Engineer: The target is a mannosyl-glycoprotein endo-beta-N-acetylglucosamidase-like domain-containing protein, possibly one domain of it: MKNIYFPDEDVTSNDLLFVCYMIERVSRRLKQPNIYTAEALGTDALRHELSVANVQHCENPLDVEDRWIERYHLVPGTYDVSDVDPELCEHFPSAIDIAKVYRRLMLNTTYDGEDYDQAILRVYRSPICRAIDNYNGSAFYEPPIVVARAYYEEGFH

The starting design is a 65-residue minibinder: MEEREFTEREKLIEELYYELRKHFKDPREVAIFWKNNSNLVTAEALSYILISDDEIKELIKELKE

Co-folded model of the target and the binder:
Amino acid sequence: MKNIYFPDEDVTSNDLLFVCYMIERVSRRLKQPNIYTAEALGTDALRHELSVANVQHCENPLDVEDRWIERYHLVPGTYDVSDVDPELCEHFPSAIDIAKVYRRLMLNTTYDGEDYDQAILRVYRSPICRAIDNYNGSAFYEPPIVVARAYYEEGFH
Amino acid sequence: MEEREFTEREKLIEELYYELRKHFKDPREVAIFWKNNSNLVTAEALSYILISDDEIKELIKELKE
């Protein structure tokens, strides 16, 4: 995918990671699934955020969250990934850890001509996101090939 | 949704994972094993094994014994 502001430059896998990271942070803060946040931004805003991610790395992420919530009119929900059983969830994954899982799934299931804004929406629409977001389970620990197969099969084994 | 062909290496990694799942019983212990046997320093280190396809095959064989 080309940067929409610098057409001679590519949007990178690290830019994709940053957008996945901010989606996870905002979604956790609002108690919303990632697909809510991604669809509320939409294609044009996702392409914008991907194209400025290299600059936004220097900002306080709380300021980026506040800006997204205000600009995209995001509202609270009831999808709380922090609602875990401490006997089953010994290590609560950080937002960046989960963003790496979703970024890798997007790259591993991509197809010719798919841009990153399309991959973001495609993956967050998958029914397997409920399993990945359930930190009492093991899905977020599993190897990328297992997660990719679960994506295509719409379920973990 | 368009399913791609998985590589032979990807299939070997998947088989190794399920053999390790049989051995350790807890998927979190499998993830710790992979972190300890990888050169990657990111959270994705659990995703990458630096050993060869032949070494993967030998590990699978040993786990099945």

Where do they meet?

Analyst: Binder F6 and the first helix gather around target I145, while the second helix lies against target Y141 and P143. Binder E14 forms a salt bridge with target R149, and binder R4 hydrogen-bonds to the backbone of target N108. All structures and binding outcomes here are computed predictions, not measurements.

Engineer: What does L46F/L50T do?

Analyst: Binder L46 grazes target Y141 and P143, and L50 has no stable contact. Predicted binding is improved, so this becomes the reference, the design that later substitutions build on and are compared with. Neither new residue holds a target contact, leaving the gain unexplained.

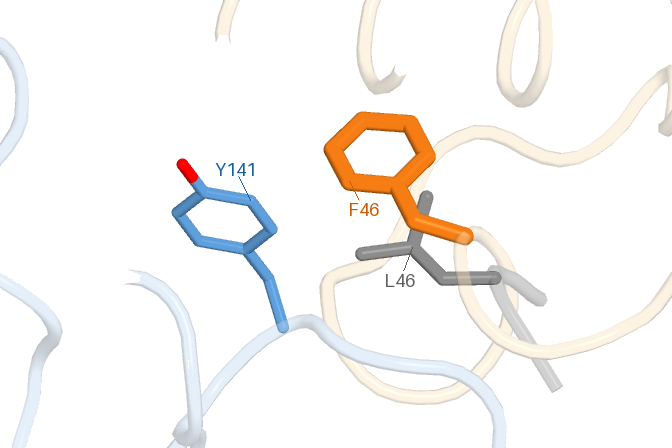
L46F is shown near target Y141, with the old side chain gray, the new one orange and the target blue. Only one of the repeated predictions is pictured each time, with dashes for its possible hydrogen bonds; the discussion ignores those that don't recur across predictions.

Engineer: And E2S/A43Q/I49P?

Analyst: Binder E2 brushes target Y152, A43 brushes target D97, and I49 has no lasting partner. The modelled interface deteriorates sharply, and the reference stays. S2 still brushes Y152, Q43 and P49 engage nothing, and binder Y48 loses its hydrogen bond to target R104. Proline may constrain the loop unfavorably, but its effect isn't isolated.

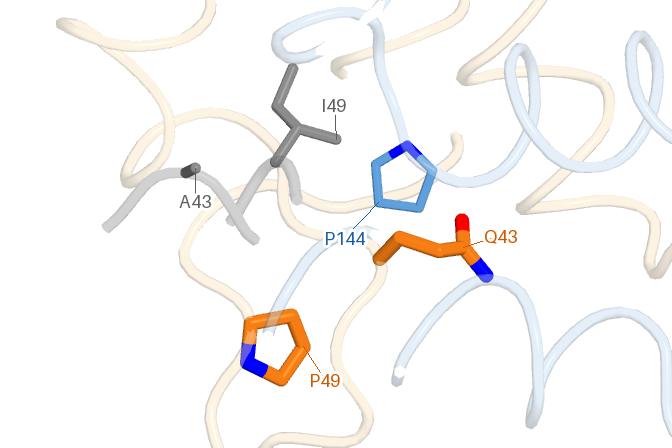
A43Q and I49P appear with target P144, the old binder overlaid on the new pose.

Engineer: What about E10D/R21Y?

Analyst: In the first helix, E10 rests against target I145 and R21 just reaches target E142. This is a far poorer predicted binder. It has no reliable pose, so contacts cannot say which substitution is responsible.

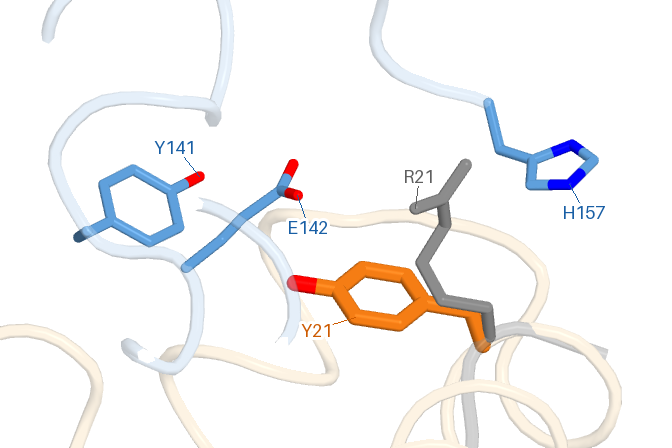
R21Y is shown with target Y141, E142 and H157, the variant overlaid on the earlier pose.

Engineer: How does S47A fare?

Analyst: This loop serine lightly touches target P144. Predicted binding is reduced. Alanine keeps that touch, but binder E14 and Y18 stop packing against target I145 and V146, respectively. Removing the hydroxyl may alter how the binder settles.

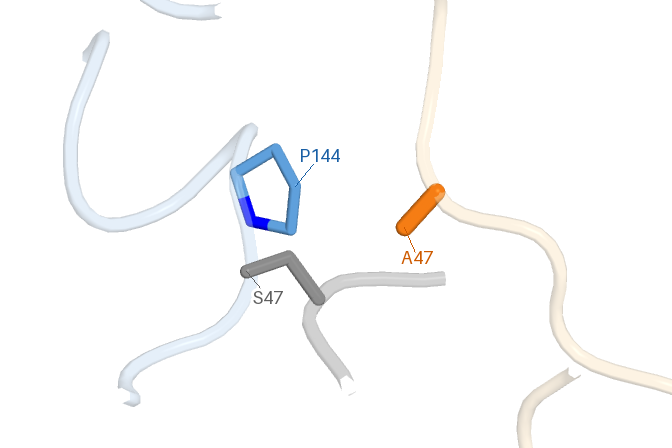
S47A sits beside target P144, the old binder overlaid on the new pose.

Engineer: And M1N, at the binder's tip?

Analyst: M1 lies against target Y151 and Y152. The substitution is predicted to be neutral and isn't kept. N1 meets target Y111 instead. Binder T42 and F46 gain contacts while I13 and W34 lose some, so the changes may offset each other.

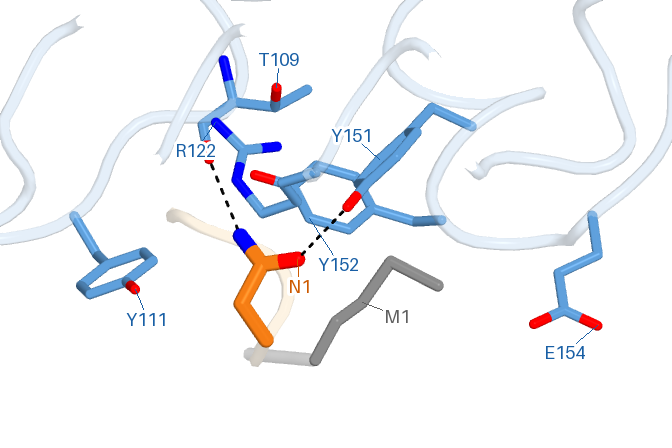
M1N is shown among target residues including Y111, Y151 and Y152.

Engineer: What happens with E44D/S47A/Y48N?

Analyst: In this loop, E44 leans on target K100, S47 grazes target P144, and Y48 packs against and hydrogen-bonds to target R104. The modelled interaction gets stronger, making this the reference. D44 forms a salt bridge with K100, despite the like charge of target D97 nearby. A47 nestles against target Y141 and P143 and makes a backbone-to-backbone hydrogen bond with Y141, while N48 lets go. Since S47A alone is unfavorable, the benefit probably depends on one or both neighboring substitutions reseating the loop.

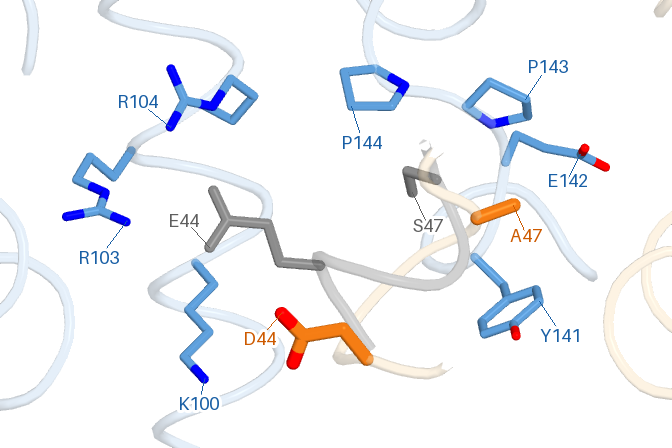
S47A and E44D appear with target residues including K100, Y141 and P143.

Engineer: What about R4S/V30A/A43Q?

Analyst: R4 bonds to the backbone of target N108, while V30, in the second helix, and A43 have no persistent contacts. Predicted binding is greatly reduced. None of the new residues engages the target, and the pose shifts, adding second-helix contacts but separating binder I13 from target I145 and binder F46 from target Y141. Losing the arginine's anchorage may contribute.

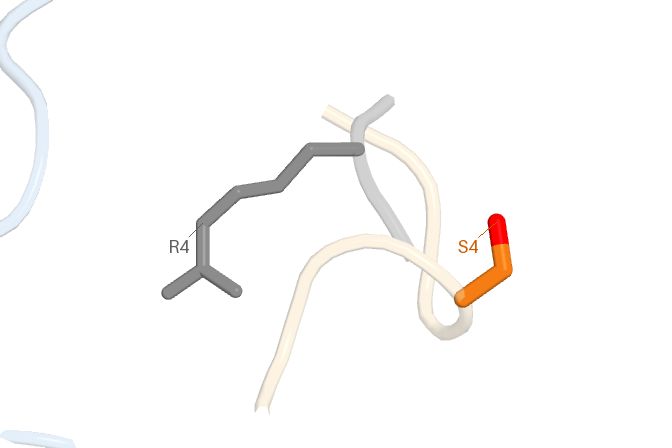
R4S is shown with the old binder overlaid on the new pose and no target residue close enough to draw.

Engineer: And R4P?

Analyst: It replaces the same arginine bonded to target N108. The substitution is predicted to be strongly deleterious. Proline rests against target Y152 but cannot donate a hydrogen bond, and it restricts the backbone. Nonpolar contact apparently cannot replace what arginine supplies.

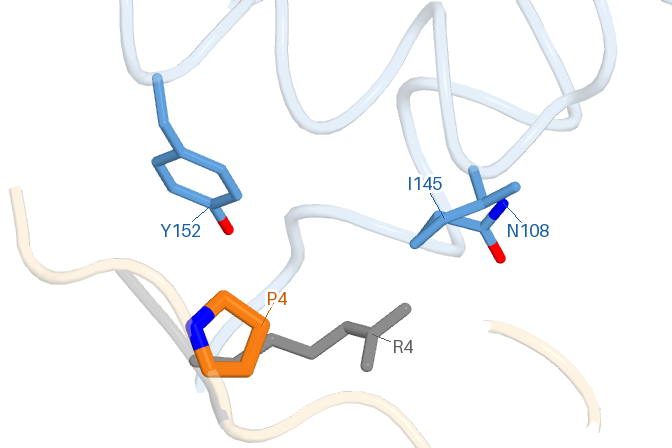
R4P appears with target N108, I145 and Y152.

Engineer: How does A43Q/I49P do?

Analyst: A43 has no steady partner, and I49 now skims target P143. The result is a poorer predicted binder. Neither new residue holds a contact, and binder F46 comes away from target Y141, perhaps because the loop changes shape.

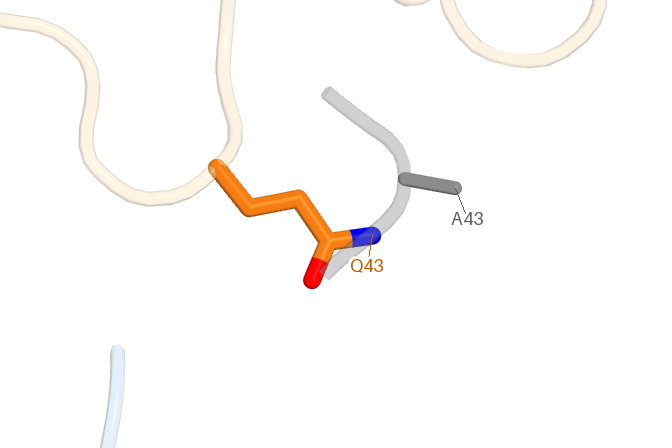
A43Q is shown with the old binder overlaid on the new pose and no target residue within drawing range.

Engineer: What does R4S/K11L/A31L do?

Analyst: R4 has its bond to target N108, K11 in the first helix is unengaged, and A31 in the second grazes target S138 and Y141. The modelled interaction gets much weaker. Yet S4 keeps the N108 bond and adds one to target Y152, L11 brushes target I145 and R149, and L31 presses on Y141. Binder F46 and A47 gain packing, while F6, I13 and W34 lose some. Keeping the N108 bond alone seems insufficient.

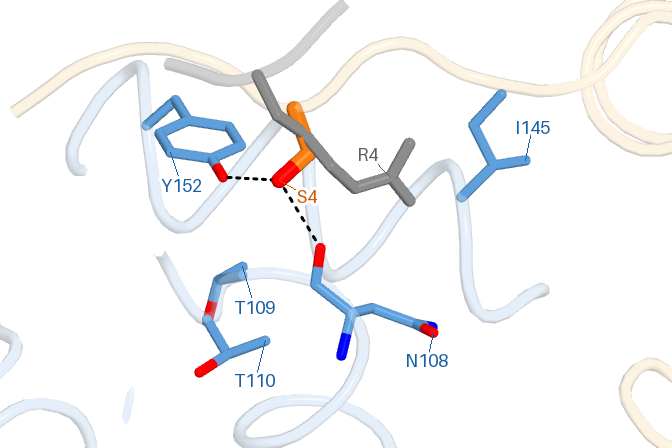
R4S is shown among target residues including N108, I145 and Y152.

Engineer: And E3M?

Analyst: E3, in the opening loop, forms a salt bridge with target R149 and lies against target Y152. The modelled interface improves, and this becomes the reference. M3 keeps the Y152 contact without the salt bridge, and binder F6 leaves target A148. A flexible, nonpolar side chain plausibly suits the tyrosine ring better, especially as binder E14 still pairs with R149.

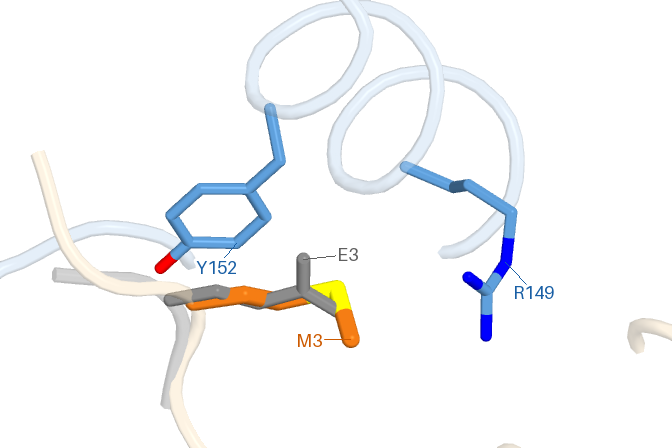
E3M appears beside target R149 and Y152.

Engineer: What about A31L by itself?

Analyst: A31 only skims target S138 and Y141. Predicted binding is reduced. Leucine packs against Y141, but binder W34 and K35 lose that residue, and W34 also loses target P143. The bulkier side chain may displace better partners, a cost that new contacts from binder Y17, Y18 and P27 don't appear to repay.

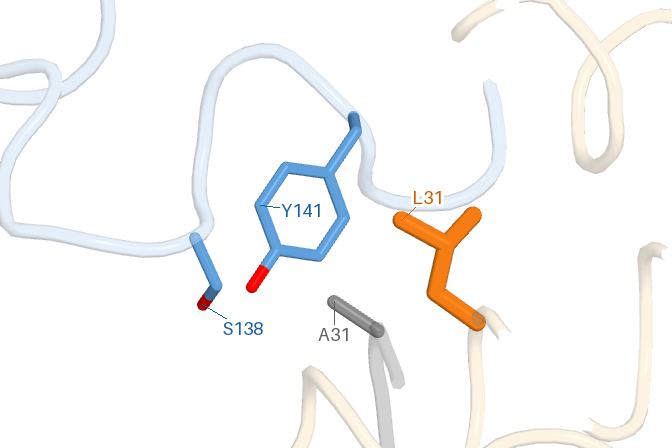
A31L is shown with target S138 and Y141.

Engineer: And R4S by itself?

Analyst: R4 again starts out bonded to the backbone of target N108. The modelled interface deteriorates severely. Serine merely brushes target Y152, binder F6 loses Y152, and binder Y17 loses its hydrogen bond to target E142. Arginine's reach may let it hold N108 while the rest of the binder stays seated, which would also fit the design where serine makes the bond but packing suffers.

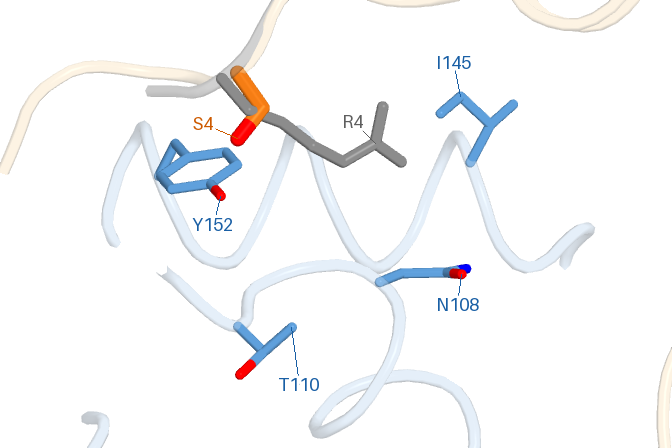
R4S appears with target N108, T110, I145 and Y152.

Engineer: How does A31L/A43Q fare?

Analyst: A31 lightly meets target S138 and Y141, and A43 is unengaged. The pair is predicted to be deleterious. In a shifted pose, L31 contacts Y141, while Q43 packs against target V101, Y141 and P144 and hydrogen-bonds to target R104 and the E142 backbone. However, binder I13 and W34 lose their packing, which may outweigh those gains.

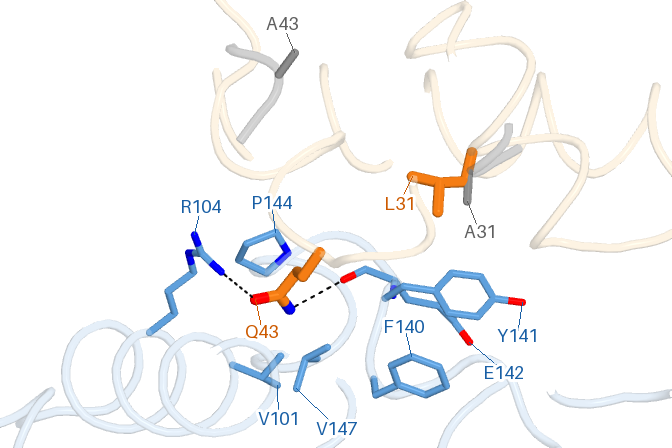
A43Q and A31L appear with target residues including R104, Y141 and E142, the old binder overlaid on the new pose.

Engineer: What happens with R4S/I32E/A43Q?

Analyst: R4 holds target N108, while I32, in the second helix, and A43 lack stable contacts. This design is a much poorer predicted binder. S4 bonds to target Y152 instead, Q43 finds no partner, and binder E14 stops packing against target R149. E32 sits near target E90, so repulsion may add to the cost, though R4S alone already causes a large loss.

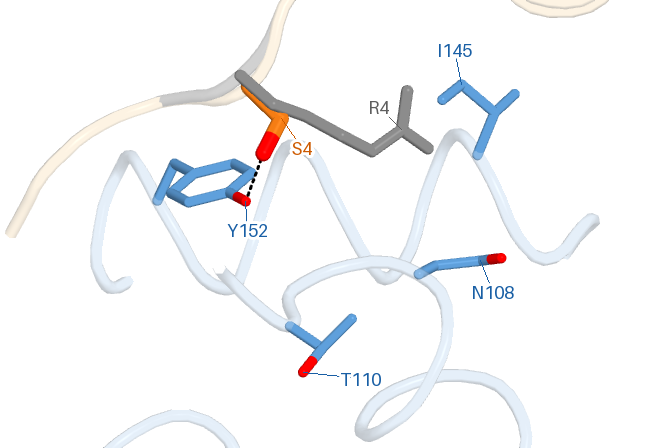
R4S is shown near target N108, T110, I145 and Y152.

Engineer: And T42L?

Analyst: This loop threonine has no consistent target contact. Predicted binding is sharply reduced. Leucine settles against target F140 and Y141, while binder W34 and K35 lose Y141 and W34 loses target P143. That suggests competition for the same surface, as with A31L, although the contacts don't explain the larger penalty.

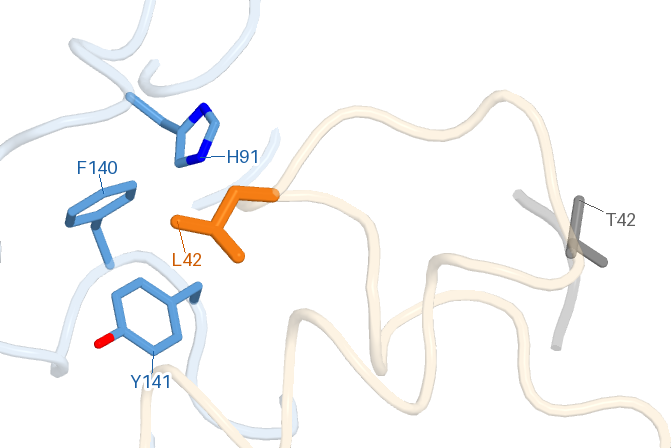
T42L appears with target H91, F140 and Y141, the old binder overlaid on the new pose.

Engineer: Which design is best overall?

Analyst: The one carrying E3M/E44D/L46F/S47A/Y48N/L50T, a far better predicted binder than the start, with a confidently modelled interface: MEMREFTEREKLIEELYYELRKHFKDPREVAIFWKNNSNLVTADAFANITISDDEIKELIKELKE

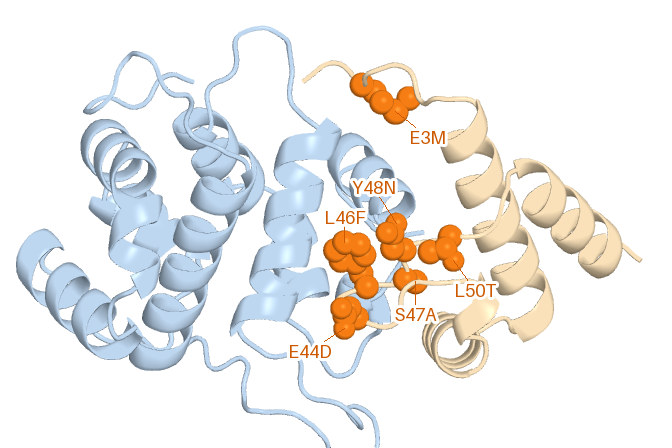
The whole final complex shows the target in pale blue, the binder in pale orange and side chains that differ from the start as orange spheres.

Engineer: So what does this target want from a binder?

Analyst: The predictions favor arginine at binder position 4, reaching the backbone of target N108, flanked by nonpolar M3 and F6 against target Y152. Binder F6, E10, I13 and E14 cover target I145, with acidic E14 pairing with target R149 and Y17 hydrogen-bonding to target E142.

They also favor aromatic and small residues around target Y141. Binder W34 covers Y141 and P143, and in the final model binder F46 lies among target K100, V101, R104, Y141 and P144. Alanine at binder position 47, in the company of D44 and N48, brings the backbones close enough to hydrogen-bond.

The predictions disfavor serine or proline at position 4 and leucine at 31 or 42. Designs containing A43Q, I49P, I32E or E10D/R21Y also fare poorly, though none of those substitutions is isolated. An added contact seems worth little here when it displaces existing packing.